The starting design was a 124-residue nanobody modelled against an MmcQ/YjbR family DNA-binding protein from Coprobacillus cateniformis.

Target: MKTRQEIITYCLTYQNVYEDYPFSDTNWTCMRHHENHKIFAWIFERNGSIWVNVKGTKGWLDFFREKYKSVVPGYHLSKEHWNSIILDGTVDPKDIEIMIQESYDITLVKRKRK

Starting nanobody: QVKLEESGGGSVQTGGSLRLTCAASGRTSSIYLTGWFRQAPGKEREFVSGIQLSSGDKGYADSVKGRFTISRDNAKNTVDLQMNSLKPEDTAIYYCAAKAYDYSSGYRSYKDYWGQGTQVTVSS

Here is the predicted structure of the unmutated complex.
């Protein structure tokens, strides 16, 4: 997985999701849940590569940052809750899918006060 | 559900070693990541080491690289953290954590599970 369209196509395999462009700058693709309209992936070009921002569980984000040089703290997002995946061919596609799946699951959950 | 139990904590002098064990029970086949976190007094909990159970791939925080080794035993459903060359700054409560798939909603989702923690104290 290296291209914007490959990531969009993969994200569209999830249930009840849609592609959106929230800015006039169409470089910023986001993938949303129909149910709550929350974003589970940002897809954009930066520095000659496609980047994917994914939400992760606090603390576990560090596992993938340590495994891959191309997984870094979320660009323009909370570093505590988001990673950026740089699609430069060095990140295993199975791990890209795991990180996207986790982001999809986390962002679907309805938040309750506890 | 998944339950995690830590063991092997204790007190050692600087330069000493300890081996922590995390035993998983319940729906252990749903676990895909297991790891160790630690929390020192007055600090936020931090990542120490993790292992991806499907691939065996391991990650370490920079502060423990070369000193700590994570390993797994799938038959026993255990994940160990061998801690060598211990320093006073390694003093913390060490928590086992796991991420597991959860199918209870009719869809695959993820849940985090945490052990109760085990104290590691490294004296100078």
């Amino acid at each position: 997985m290296k291209t914007r369209q490959e990531i969009i196509t993969y994200c569209l395999t999830y249930q009840n999701v849609y592609e959106d462009y929230p800015f006039s700058d169409t470089n910023w693709t986001c993938m949303r849940h129909h149910e709550n309209h929350k974003i589970f992936a940002w897809i954009f070009e930066r520095n000659g590569s496609i980047w994917v921002n994914v939400k992760g569980t606090k603390g576990w984000l560090d596992f993938f940052r340590e495994k891959y040089k191309s997984v870094v703290p979320g660009y323009h997002l909370s570093k505590e809750h988001w990673n950026s995946i740089i699609l430069d061919g060095t990140v295993d596609p199975k791990d890209i899918e795991i990180m996207i799946q986790e982001s999809y699951d986390i962002t679907l959950v309805k938040r309750k006060r506890k | 559900q998944v339950k995690l139990e830590e063991s092997g904590g204790g007190s050692v002098q600087t330069g000493g070693s300890l081996r922590l064990t995390c035993a998983a029970s319940g729906r252990t086949s749903s676990i895909y990541l297991t790891g160790w976190f630690r929390q020192a007094p007055g600090k936020e909990r931090e990542f120490v080491s993790g292992i991806q159970l499907s691939s065996g791939d391991k990650g370490y925080a920079d502060s423990v690289k070369g000193r700590f080794t994570i390993s797994r035993d799938n038959a026993k459903n255990t994940v160990d953290l061998q801690m060598n060359s211990l320093k006073p700054e390694d003093t913390a409560i060490y928590y086992c954590a796991a991420k597991a798939y959860d199918y209870s909603s009719g869809y695959r989702s993820y849940k985090d599970y945490w052990g109760q923690g085990t104290q590691v104290t490294v004296s100078s």

Residues are numbered sequentially along each chain, not by an antibody scheme. All structures and changes in binding described here were computed, and none was measured.

The nanobody sat on a largely helical surface. Its L33, F37 and F47 covered the target's hydrophobic patch around W60, F63 and F64, CDR2 reached target K67, and CDR3 ran along target Q101, E102 and D105. Each design was compared with the reference, the best so far. Below, substituted positions are the binder's and the residues they contact are the target's.

## Design 1

In Y32->F/D112->L, the original tyrosine lay against I98, and the aspartate only grazed T57 and W60. The model predicted a much weaker interface. It found no reliable binding pose, so neither polar group's removal could be singled out.

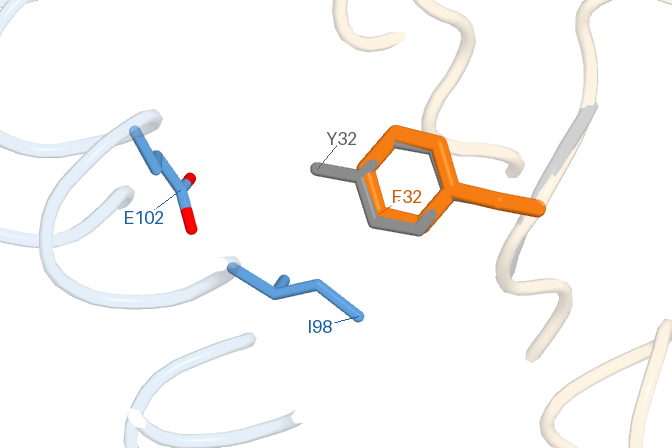
Y32->F overlaid on the reference pose near target I98 and E102, with the old side chain gray, the new one orange and target residues blue. Here and below, any dashes link polar atoms that lie close in one sampled model; some don't hold up in repeat predictions, and the text doesn't count them.

## Design 2

Before K99->M/Y107->R, K99 rested on W60, hydrogen-bonded to T57 and formed a salt bridge with E102, while Y107 lay against Q15 and hydrogen-bonded to it. The variant showed a predicted gain in affinity and became the reference. M99 packed against W60, I98 and E102, R107 paired with D105, and binder D112 gained a hydrogen bond to W60. Nonpolar cover for the tryptophan and a positive charge near the acidic helix may both have helped.

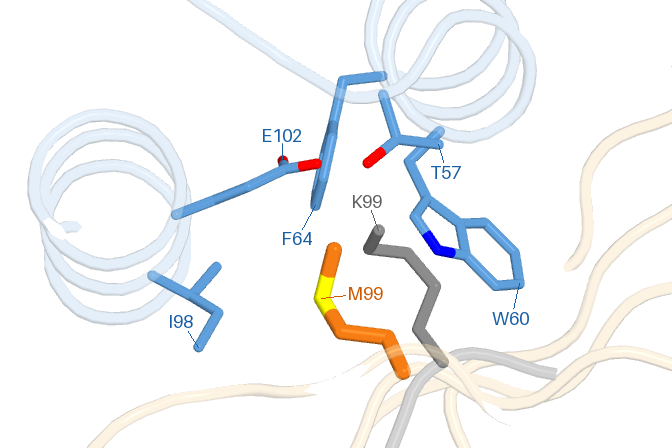
K99->M with target W60, I98 and E102.

## Design 3

Y110->L replaced a ring that contacted E102, D105 and I106. Binding was expected to be stronger, and the leucine was carried forward. It settled against I98, Q101 and E102 and kept the backbone hydrogen bond to D105, suggesting that a compact aliphatic side chain fitted this helix face better.

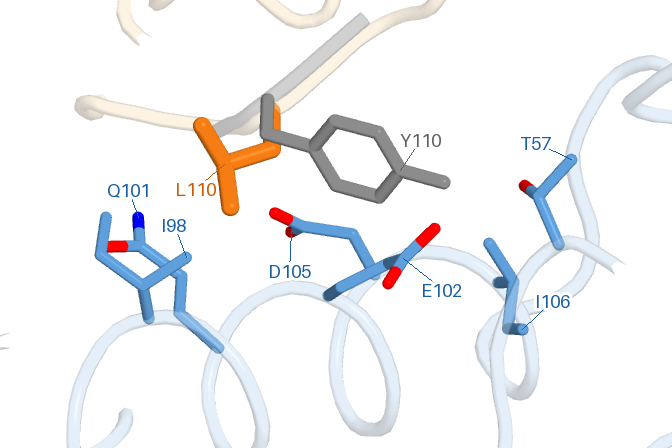
Y110->L with target I98, Q101, E102 and D105.

## Design 4

R108->G/L110->Y altered an arginine whose backbone hydrogen-bonded to Q101, together with the newly placed leucine. The model indicated a greatly weakened interface. G108 kept its backbone bond, but Y110 lacked the leucine's contacts with E102 and D105. The tyrosine's return probably cost something, and glycine may have loosened the loop.

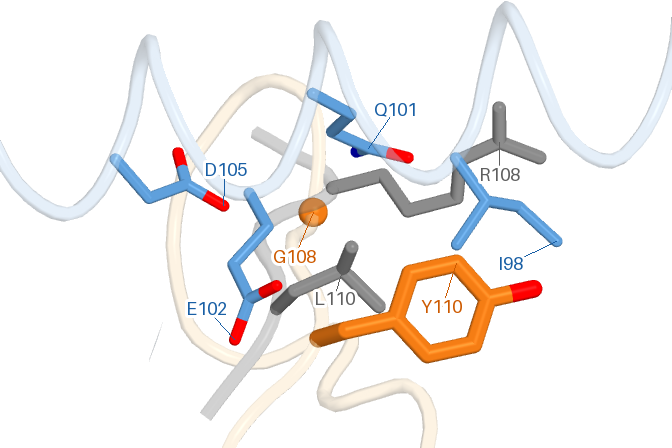
R108->G/L110->Y with target I98, Q101, E102 and D105.

## Design 5

In I51->V/D112->M, I51 scarcely reached F63, whereas D112 lay on W60 and hydrogen-bonded to it and T57, close to the like-charged E102. Predicted affinity fell steeply. V51 remained marginal, and M112 touched W60 without either hydrogen bond, making their loss the likelier cause.

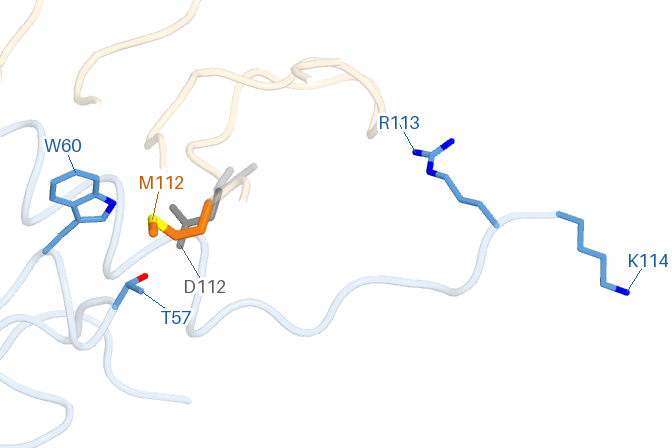
D112->M with target T57 and W60.

## Design 6

D112->F changed the same hydrogen-bonding aspartate alone. Binding was expected to be weaker than the reference's. F112 packed against W60 and E102, but nonpolar contact and relief of charge repulsion apparently did not repay the lost hydrogen bonds.

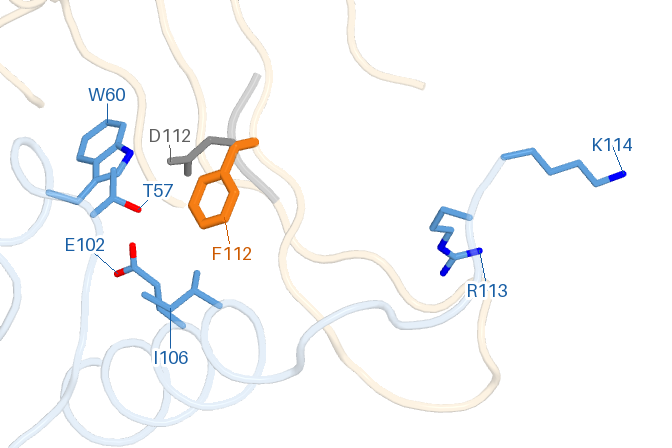
D112->F with target T57, W60 and E102.

## Design 7

Y32->L/L33->I/D57->G/M99->L spanned all three CDRs. Y32 had touched I98 and hydrogen-bonded to D95, L33 had covered W60, F63 and F64, D57 had paired with K67, and M99 had contacted W60 and E102. The model predicted a stronger interface, and this design became the reference. L32 kept I98, I33 kept the aromatic patch and L99 kept W60, while G57 gave up the salt bridge. Branched side chains may have fitted more snugly, though no single substitution could be credited.

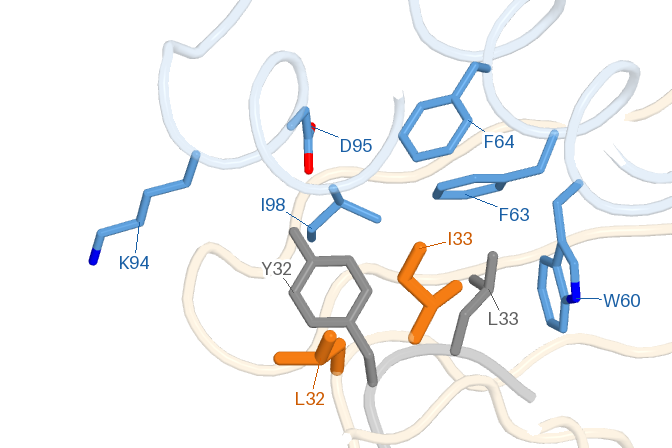
Y32->L/L33->I with target W60, F63, F64 and I98.

## Design 8

Q52->N/G57->D/G59->R/L99->I changed three CDR2 residues at the fringe of F63 and K67, and the leucine on W60. The variant showed a large predicted loss of affinity. With no dependable pose, the contacts offered no explanation.

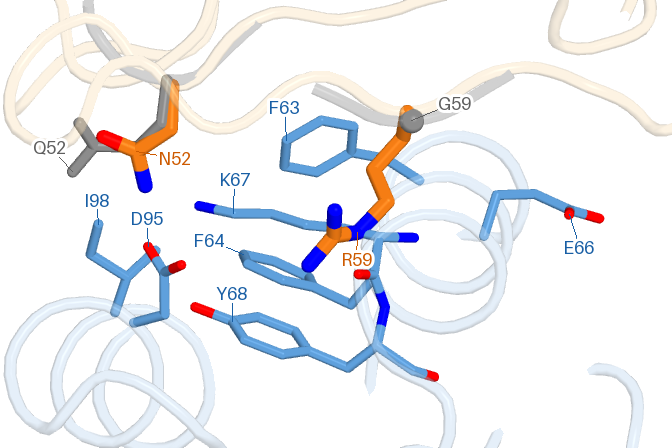
Q52->N/G59->R overlaid on the reference pose near target F63, E66 and K67.

## Design 9

In I33->R/G35->S/A98->P/R108->Y, I33 had covered the aromatic patch, G35 and A98 had bordered W60, and R108 had hydrogen-bonded to Q101. Binding was expected to be far weaker. No convincing complex emerged; a charge on the hydrophobic patch and a backbone-constraining proline were both plausible causes.

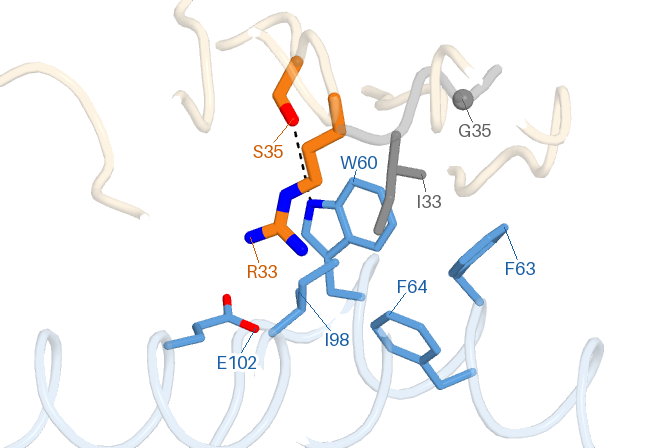
I33->R/G35->S with target W60, F63 and F64.

## Design 10

S55->D replaced a serine just within reach of K67 and D92. The model left binding about unchanged, and the reference was kept. D55 formed a salt bridge with K67 but approached D92 and D95, so attraction and repulsion may have cancelled.

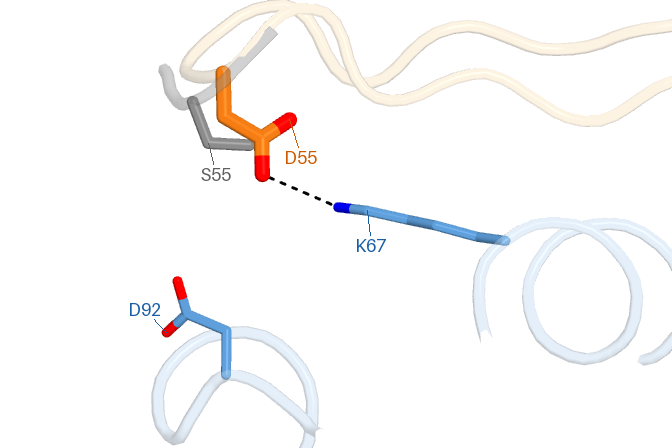
S55->D with target K67 and D92.

## Design 11

G50->M added a side chain where glycine had only skirted F63. Predicted affinity dropped sharply. M50 reached W60 and F63, but binder F37 and A97 lost contact with W60, suggesting that the methionine crowded an already well-packed site.

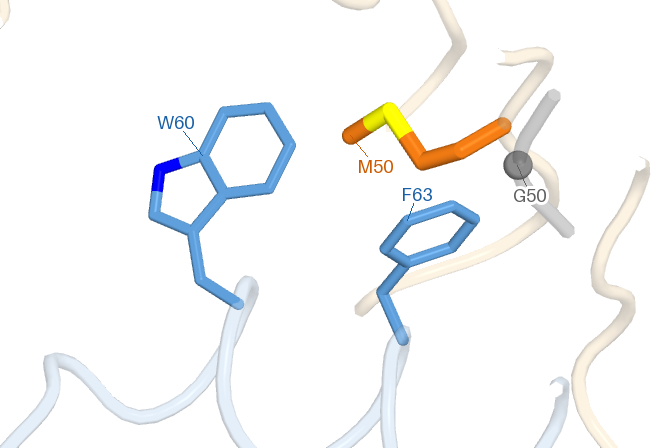
G50->M with target W60 and F63.

## Design 12

I33->F exchanged the isoleucine on W60, F63 and F64 for an aromatic ring. Much weaker binding was expected. F33 kept those partners and added I98, yet binder A97 lost W60. The ring was probably too bulky for the space.

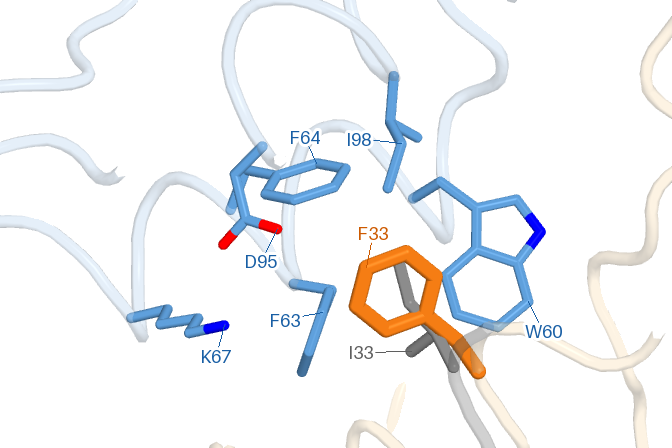
I33->F with target W60, F63, F64 and I98.

## Design 13

L99->K/L110->Y restored two starting residues, replacing the leucines on W60 and on Q101 and E102. The model predicted a weakened interface. K99 regained its salt bridge with E102, while Y110 traded E102 for I98. The ion pair evidently did not compensate, although the tyrosine alone might have explained the decline.

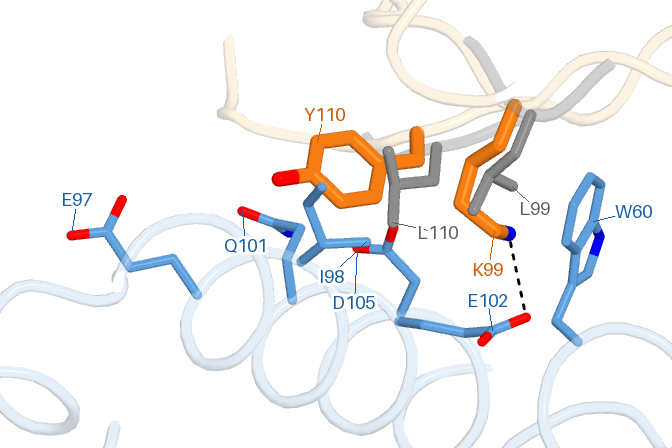
L99->K/L110->Y with target W60, I98, Q101 and E102.

## Design 14

In G50->V/G57->Q/A98->W/L110->K, the glycines had lain at the edge of F63, A98 beside W60, and L110 against Q101 and E102. The variant showed a severe predicted loss of affinity. Its pose was unresolved, though added bulk at position 50 may again have crowded the interface.

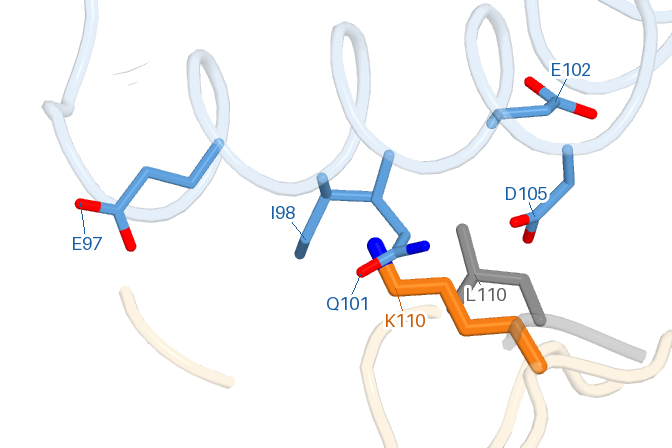
L110->K overlaid on the reference pose near target Q101, E102 and D105.

## Design 15

Before L32->Y/G59->K/A97->L/R108->S, L32 touched I98, G59 bordered F63, E66 and K67, A97 rested on W60, and R108 hydrogen-bonded to Q101. Binding was expected to fall far below the reference's. The model could not place the nanobody reliably, leaving the cause open.

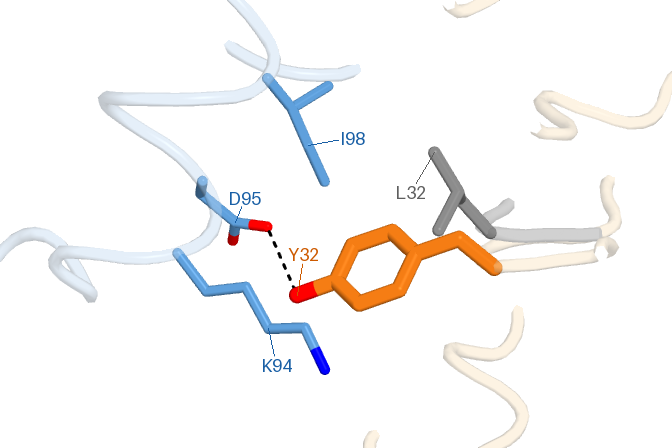
L32->Y with target K94, D95 and I98.

## Design 16

I33->L/G35->K changed the isoleucine on the aromatic patch and a glycine beside W60. The model predicted a far weaker interface and gave no trustworthy pose. Because earlier references had accommodated L33, suspicion fell on the long, charged lysine.

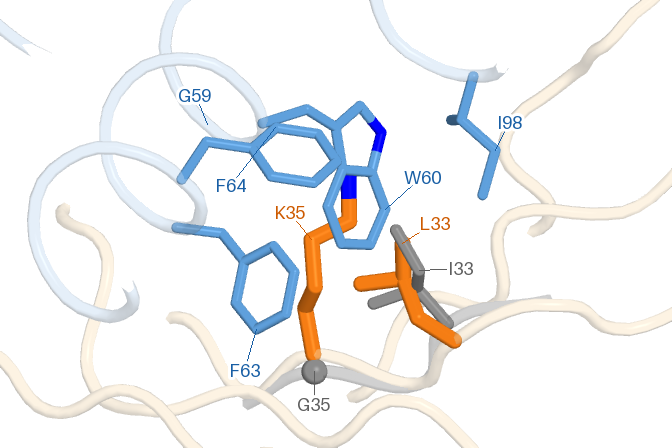
I33->L/G35->K overlaid on the reference pose near target W60, F63 and F64.

## Design 17

G50->L/G57->Q/L110->Y/D112->L replaced two glycines near F63, the leucine on Q101 and E102, and the aspartate hydrogen-bonded to W60. Predicted affinity was greatly reduced. No pose was well defined, but positions 50, 110 and 112 had each fared better with the reference residue in single comparisons.

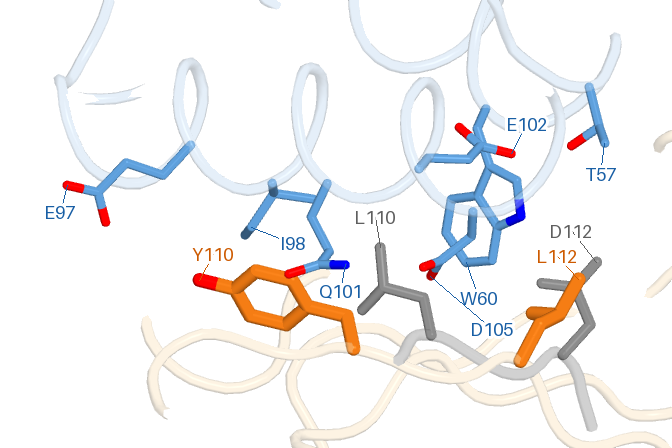
L110->Y/D112->L with target T57, W60, Q101 and E102.

## Design 18

I33->N put a polar residue of similar size where isoleucine covered W60, F63 and F64. Binding was expected to be much weaker. N33 no longer reached F64, and binder D112 lost its hydrogen bond to W60. Burying an amide against aromatic rings was probably unfavorable.

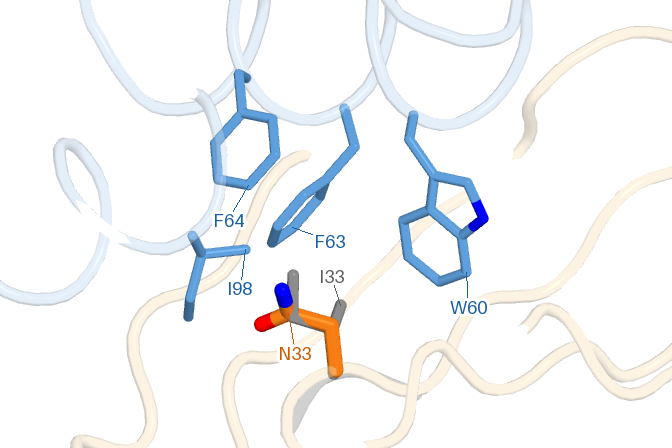
I33->N with target W60, F63 and F64.

## The resulting interface

The best overall was design 7, which differed from the start by Y32->L/L33->I/D57->G/K99->L/Y107->R/Y110->L. It had a confidently modelled interface and far stronger predicted binding than the starting design.

Final nanobody: QVKLEESGGGSVQTGGSLRLTCAASGRTSSILITGWFRQAPGKEREFVSGIQLSSGGKGYADSVKGRFTISRDNAKNTVDLQMNSLKPEDTAIYYCAALAYDYSSGRRSLKDYWGQGTQVTVSS

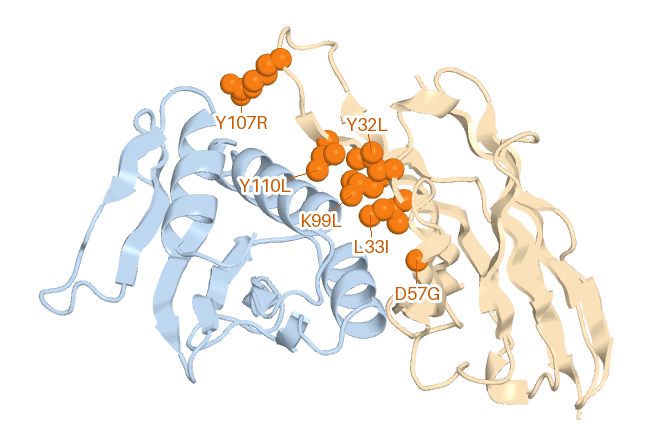
The final complex, with the target pale blue, the binder pale orange and the side chains that differ from the start as orange spheres.

The predictions favored close-fitting nonpolar cover for target W60, F63 and F64, supplied by binder I33, F37, F47, A97 and L99. Position 33 suited a medium aliphatic side chain over phenylalanine or asparagine. Along the other helix, binder L32 met target I98, and leucine outperformed tyrosine at position 110 against Q101 and E102. Among the polar contacts, binder D112, hydrogen-bonded to target W60, was best retained; binder R108 and K65 also engaged target Q101 and E66, though neither was tested alone.

The predictions argued against bulk at binder position 50, probably against enlarging G35, and against a hydrophobic residue at 112. An added salt bridge to target K67, amid its acidic neighbors, brought no predicted gain.